Target, a micrococcal nuclease (thermonuclease)-like protein from Campylobacterales: MNTKFLLSSLMLFSALWLHAEEISGKVIKVADGDTLTILTSSKEQVRIRLASIDAPEKSQDFGNVSKKSLNSMCYGTNANVVVQDTDRYGRKVGVVYCNGIEVNLEQVERGLAWVYIKYAKEQKYFDAESRAKNKKIGIWSMNNLTPAWEFRKSHQE

Starting design, a 65-residue minibinder: MKRTEKEEYKEELMYYKAVAYHNEKKIKNPGLSPEQLEFYKKELKKKSKEFEELQKEFEEKFGKQ

Computed backbone of the complex, before any changes:
Amino acid sequence: MNTKFLLSSLMLFSALWLHAEEISGKVIKVADGDTLTILTSSKEQVRIRLASIDAPEKSQDFGNVSKKSLNSMCYGTNANVVVQDTDRYGRKVGVVYCNGIEVNLEQVERGLAWVYIKYAKEQKYFDAESRAKNKKIGIWSMNNLTPAWEFRKSHQE
Amino acid sequence: MKRTEKEEYKEELMYYKAVAYHNEKKIKNPGLSPEQLEFYKKELKKKSKEFEELQKEFEEKFGKQ
């Protein structure tokens, strides 16, 4: 397909669409409460980091149940991912939909992830976190709460 | 730090109970799509069954103390 003038026109429109990149695939692994892997129709395995949230680490309180929650919503489903970025580890960072559920937001609503302030910009995330805090759901049921990012610093692993 | 087995059970029981309550509230939301509604109904049924099984297991292990 040589399409030099068509490629130029498509690349201009494609650049606009690259800011709204979407990918999809079957969820074949859930690594923790904010990380999963999809298998695309082209058989590529793509690691996805859920945007705007930070789930408890595997060894942290509520880490296992946060993972179970994401697994319950997504494992074996065809997920749609609205990609926002690619991080330094090669993961796509995005908003993930499983069974029509925005699972990033759902994890926060369930008290199984923090809102990651540096990247979260939508009011619905902050409102969901506030509701979970007020009802003392999940991570908010603990008296001495260490956010996942602080837990990672103190464990250096 | 290693958590005790009893503490892990309690954490999981709290999770199942909270998810069931959350899903009951979601099902009453008039803005759900049919796909979303089906998901919450199915998850509610599954998690309620798992809660009962886990609660029985917990009582067998720790309820005699």

The binder's two helices face target helices bearing Val65, Lys68, Ser72, Glu106 and Arg110, flanked by loops bearing Asp61, Phe62, Asn99 and Ile101. Residues named here with numbers of 60 or above are the target's, and the rest are the binder's. All structures and outcomes are computed by a prediction model, with nothing measured in the lab.

Step 1 combines E11S and F39A. In the first helix, Glu11 touches Phe62 and Val65 and hydrogen-bonds to the Phe62 backbone; in the second, Phe39 rests against Met73, Asn99 and Ile101. The pair is predicted to diminish binding. Ser11 only grazes Phe62 and Ala39 reaches just Asn99, so lost packing at either position may be responsible.

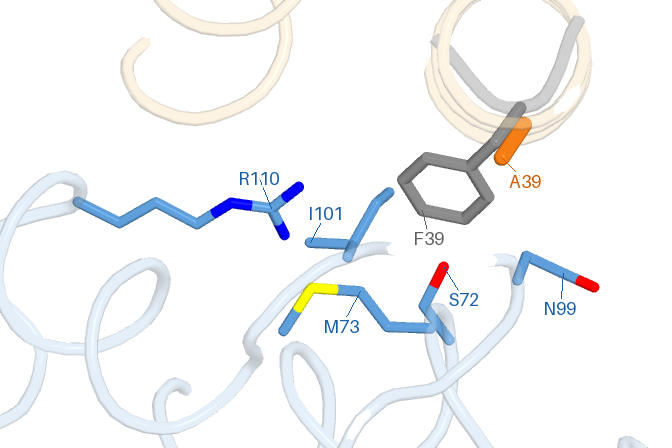
F39A near target Met73, Asn99 and Ile101, with the old side chain gray, the new one orange and target residues blue. Throughout, dashed lines are the polar contacts of just the one model drawn; some don't hold up in repeat predictions, and the text doesn't count them.

Step 2, again from the starting design, is E43V. Glu43, in the second helix, hydrogen-bonds to Ser72 and forms a salt bridge with Arg110. The predicted effect is strongly negative, and the model cannot place the binder with confidence. Valine can make neither interaction, which suggests that this carboxylate anchors the interface.

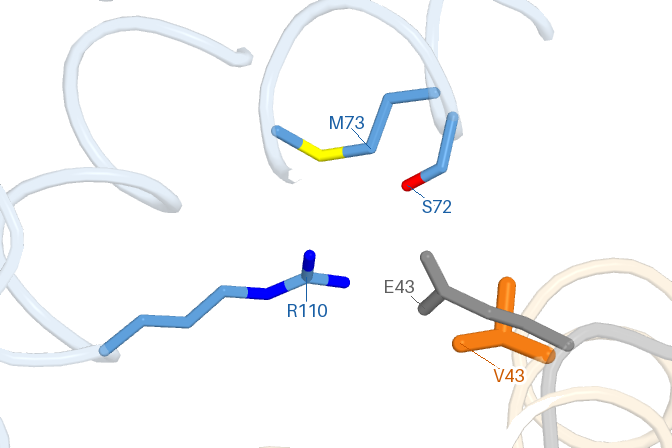
E43V near target Ser72, Met73 and Arg110.

Step 3 makes E7R, at a first-helix glutamate with no consistent target contact. The variant is more likely to bind, by the model. Arg7 forms a salt bridge with Asp61, probably benefiting from a long, positive side chain beside an acidic loop residue. It becomes the best design so far.

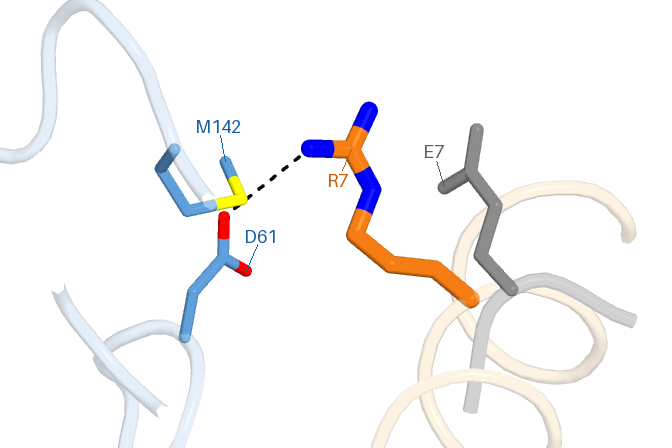
E7R near target Asp61 and Met142.

Step 4 pairs Y15V with Q36E. Tyr15, in the first helix, lies against Val65, Ser69 and Leu112, while Gln36, in the second, hydrogen-bonds to the Gly100 backbone. Predicted binding falls sharply, and both swaps are dropped. Val15 trades Ser69 for Phe62, and Glu36 touches Ile101 but loses its backbone bond. This step alone cannot divide the blame.

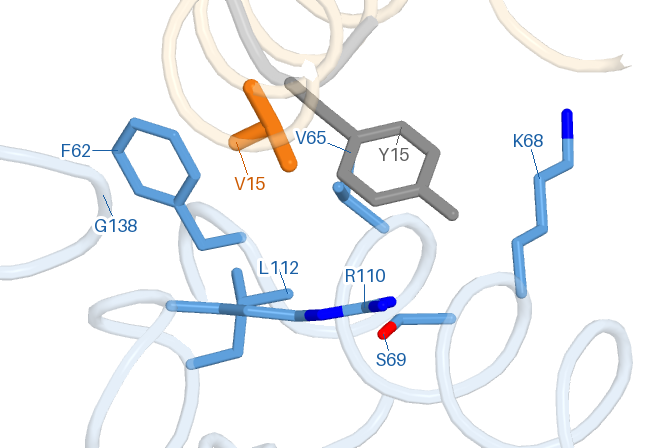
Y15V near target Phe62, Val65, Ser69 and Leu112.

Step 5 introduces E11I and E35Q. Glu11 contacts Phe62 but sits close to the like-charged Asp61, and second-helix Glu35 touches Asn99. Together they are predicted to boost binding, giving a new best design so far. Ile11 nestles against Asp61, Phe62 and Val65, while Gln35 stays on Asn99. Replacing a repelled charge with nonpolar packing is a plausible cause, though neither swap is tested alone.

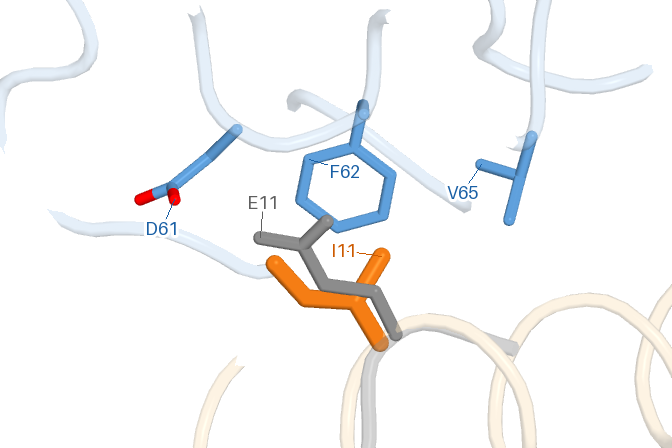
E11I near target Asp61, Phe62 and Val65.

Step 6 tries K26Q and Q35P. Lys26, in the first helix, forms salt bridges with Glu106 and Glu109, and Gln35 touches Asn99. By the model, this design is less likely to bind. Gln26 has no lasting contact, and Pro35 only brushes Asn99. The missing charge pairs could explain this, as could proline disturbing the helix.

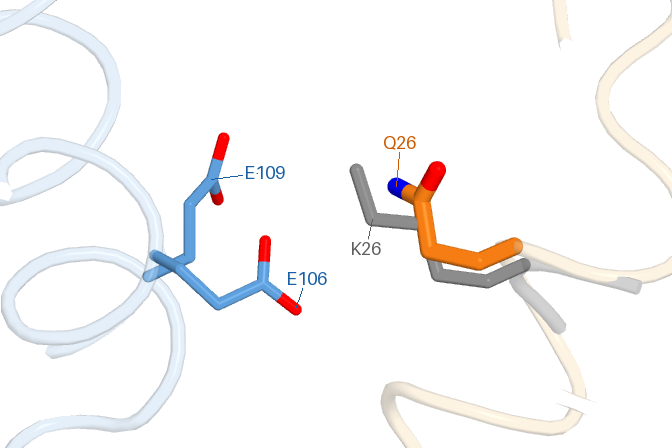
K26Q near target Glu106 and Glu109.

Step 7 combines E12M and F39I. First-helix Glu12 hydrogen-bonds to Asn64, touches Val65 and pairs with Lys68; Phe39 spans Ser72, Met73, Asn99 and Ile101. The predicted effect is negative. Met12 keeps only Val65, and Ile39 no longer reaches Ser72 or Met73. Either the lost polar bonds or the shorter reach may account for it.

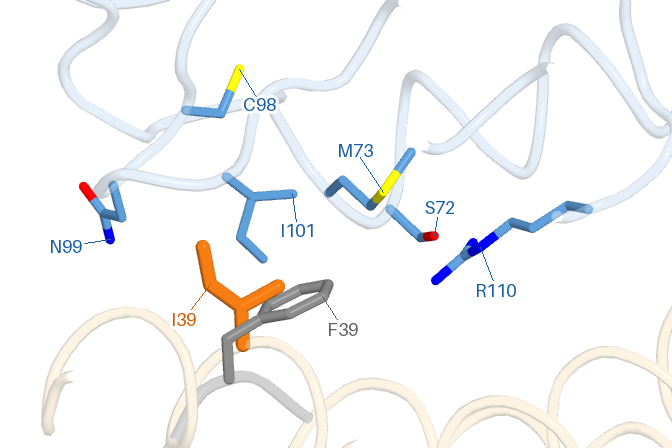
F39I near target Ser72, Met73, Asn99 and Ile101.

Step 8 makes I11W and V19E, both in the first helix. Ile11 sits against Asp61, Phe62 and Val65, and Val19 against Arg110. The result is much less likely to bind, by the model. Trp11 leaves Val65 for Met142, and Glu19 gains a salt bridge with Arg110. The large ring may displace the helix, or Glu19 may compete with Glu43 for that arginine.

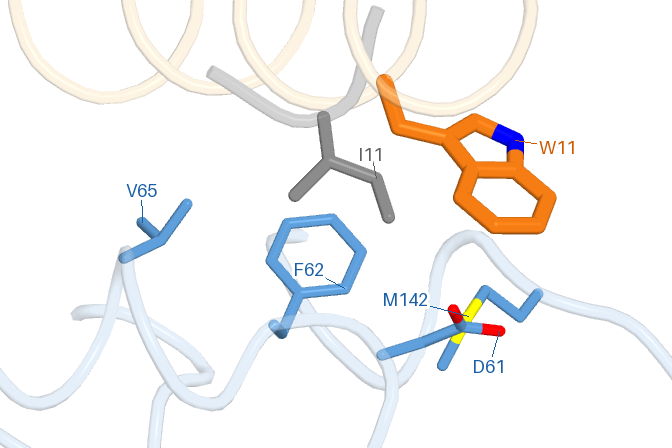
I11W near target Asp61, Phe62, Val65 and Met142.

Step 9 is Y15L. Tyr15 now covers Val65, Lys68, Ser69 and Leu112 and hydrogen-bonds to the Ser69 backbone. The swap is predicted to diminish binding greatly. Leu15 retains only Val65 and Leu112, and more distant interactions also disappear, including the Lys26 bridge to Glu106. Leucine's shape may seat the whole helix less well.

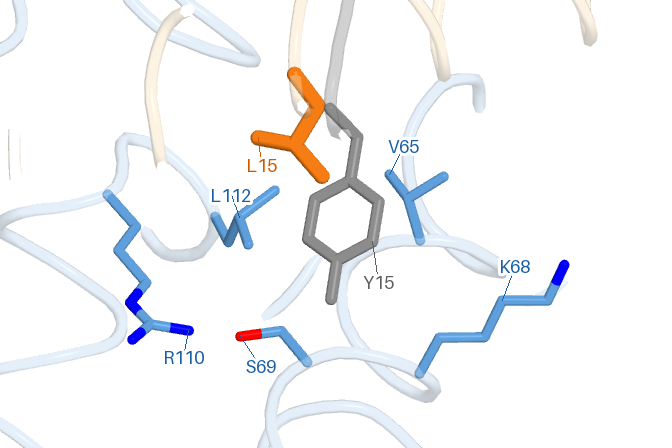
Y15L near target Val65, Lys68, Ser69 and Leu112.

Step 10 applies Y15V alone, replacing the same tyrosine over Val65, Lys68, Ser69 and Leu112. Predicted binding is about unchanged, and Tyr15 stays. Val15 gives up Lys68 and Ser69 but reaches Phe62, which leucine does not, so fit may matter more than size. The result also casts suspicion on Q36E in step 4, although the surrounding sequence has since changed.

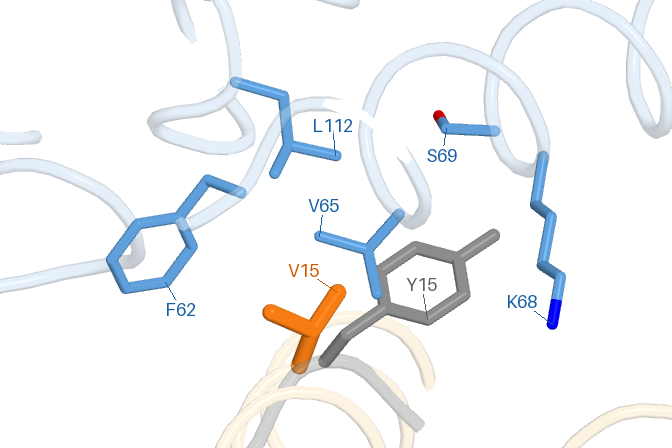
Y15V near target Phe62, Val65, Lys68, Ser69 and Leu112.

Step 11 tests F58Y, at a second-helix residue that makes no regular contact with the target. The predicted effect is neutral, and the swap is not kept. Tyr58 is also out of contact, so its hydroxyl presumably has no target partner.

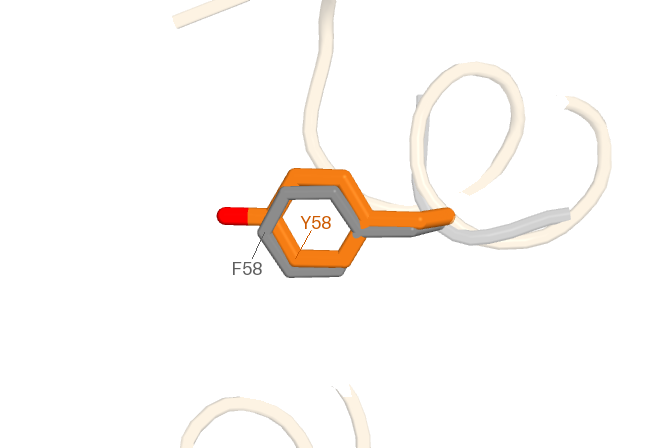
F58Y, with no target residue close enough to be drawn.

Step 12 is Q35K, where Gln35 leans on Asn99. The variant is about as likely to bind, by the model, and Gln35 remains. Lys35 touches the same residue without forming a salt bridge, suggesting that positive charge adds little here.

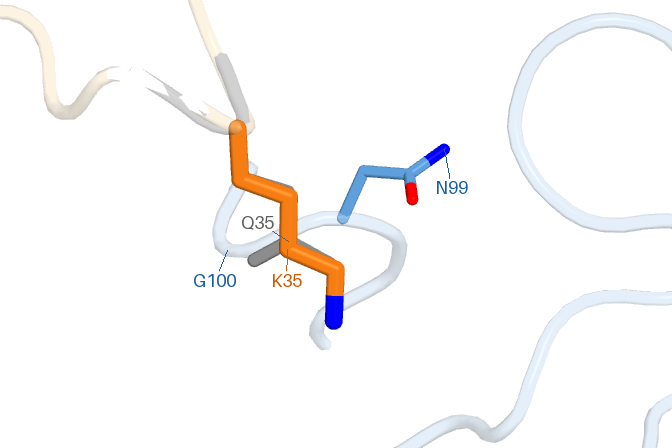
Q35K near target Asn99 and Gly100.

Step 13 combines K47M and L54T in the second helix. Lys47 just grazes Ser72, and Leu54 has no stable target contact. The predicted effect is positive, and this becomes the best design so far. Met47 still only grazes Ser72, Thr54 remains out of contact, and Glu12 loses its bridge to Lys68. The contacts do not explain the gain, and neither swap can be singled out.

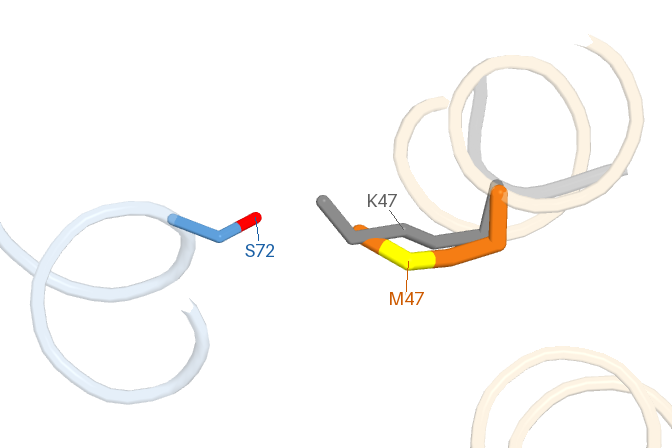
K47M near target Ser72.

Step 14 makes F39P, replacing the ring that spans Ser72, Met73, Asn99 and Ile101. This is predicted to diminish binding. Pro39 holds only Asn99 and Ile101 and may also distort the helix. Like alanine and isoleucine, it misses Met73, which suggests that phenylalanine's reach matters.

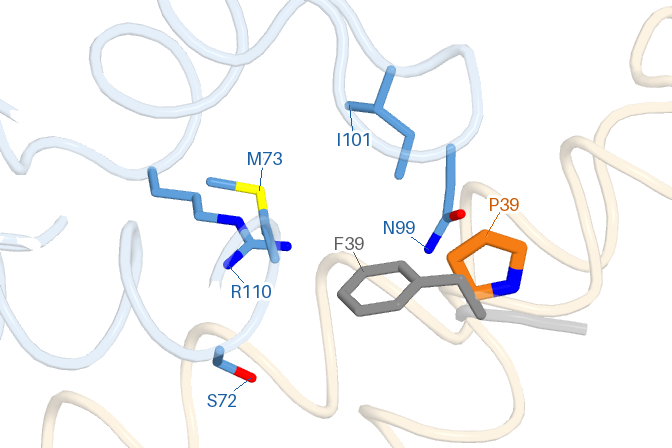
F39P near target Ser72, Met73, Asn99 and Ile101.

Step 15 is Y40R. Tyr40, in the second helix, lies against Ile101 and hydrogen-bonds to Glu106. The model predicts essentially no change in binding, so Tyr40 is retained. Arg40 forms a salt bridge with Glu106, but it leaves Ile101 and approaches the like-charged Arg110, while Lys26 loses Glu106. These effects may cancel.

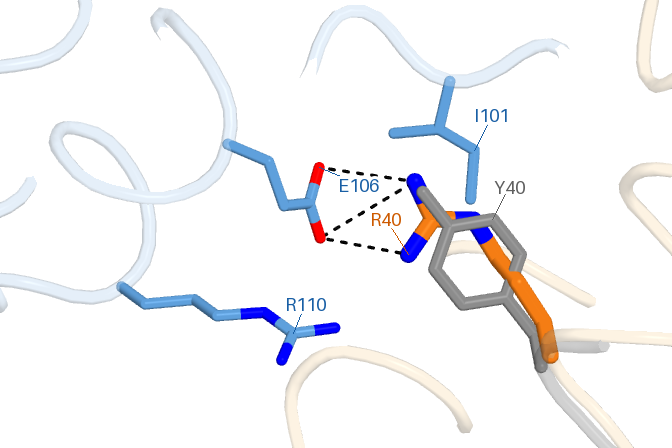
Y40R near target Ile101, Glu106 and Arg110.

Step 16 pairs E8S with Y15F. First-helix Glu8 hydrogen-bonds to Asn64, and Tyr15 to the Ser69 backbone. Predicted binding stays roughly level, and neither swap is adopted. Ser8 loses contact, while Phe15 preserves the ring's packing against Val65, Lys68, Ser69 and Leu112. Both hydrogen bonds therefore appear dispensable.

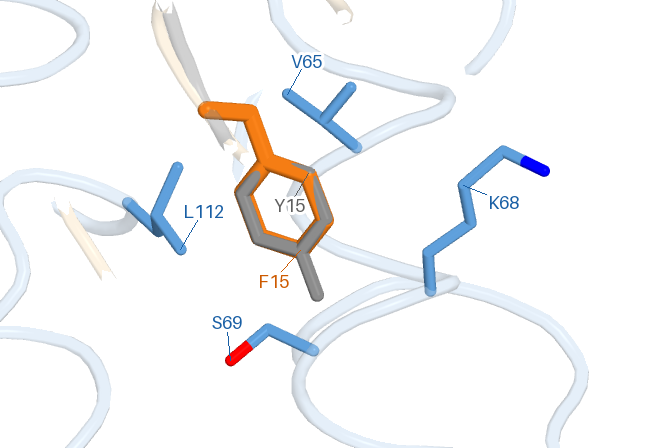
Y15F near target Val65, Lys68, Ser69 and Leu112.

Step 17 introduces K26Y and Q36M. Lys26 pairs with Glu106 and Glu109, and Gln36 hydrogen-bonds to the Gly100 backbone. This design is less likely to bind, by the model. Tyr26 makes no persistent contact, Met36 touches Gly100 and Ile101 without the hydrogen bond, and binder His22 loses Glu106 and Arg110. The added nonpolar contact apparently cannot offset these losses.

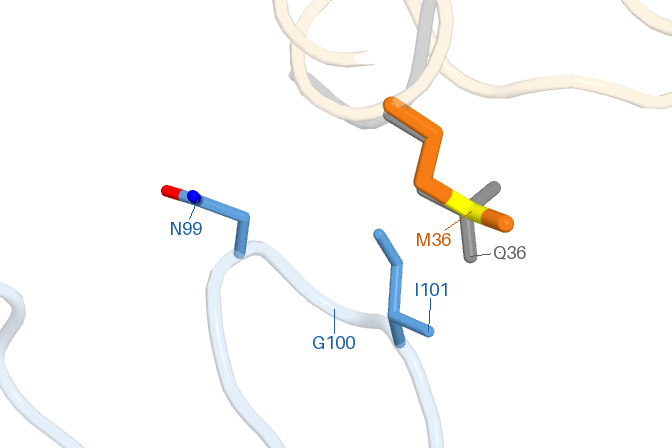
Q36M near target Asn99, Gly100 and Ile101.

The best design overall is that of step 13, carrying E7R, E11I, E35Q, K47M and L54T. Its interface is modelled with confidence, and it is predicted to be far more likely to bind than the starting design.

Final design: MKRTEKREYKIELMYYKAVAYHNEKKIKNPGLSPQQLEFYKKELKKMSKEFEETQKEFEEKFGKQ

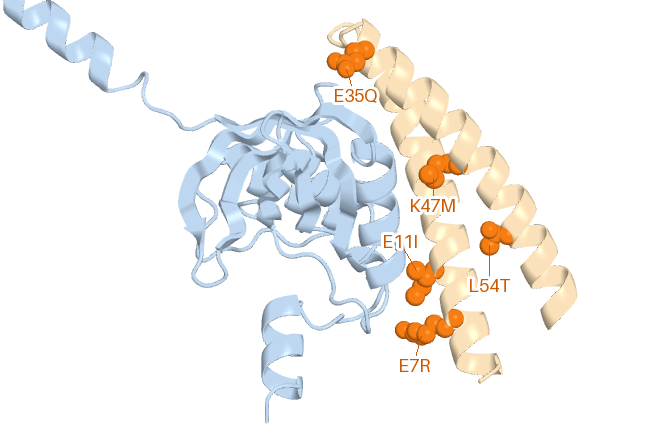
The final complex, with the target pale blue, the binder pale orange and side chains that differ from the start as orange spheres.

Against this target, the predictions favor nonpolar packing combined with well-placed charges. The clearest preferences are glutamate at position 43, for Ser72 and Arg110, and arginine at 7, for Asp61. Phenylalanine at 39 suits the surface from Met73 to Ile101. Position 15 accepts tyrosine, phenylalanine or, in one setting, valine against Val65 and Leu112, and position 40 accepts tyrosine or arginine toward Glu106. Paired swaps point less firmly to a medium-sized nonpolar residue at 11, lysine at 26 for Glu106 and Glu109, and glutamine at 36 for the Gly100 backbone. Met47 and Thr54 are favored together for unclear reasons.

The predictions argue against valine at 43, leucine at 15 and smaller residues or proline at 39. More tentatively, they disfavor acidic residues near Asp61 and the combination of tryptophan at 11 with glutamate at 19.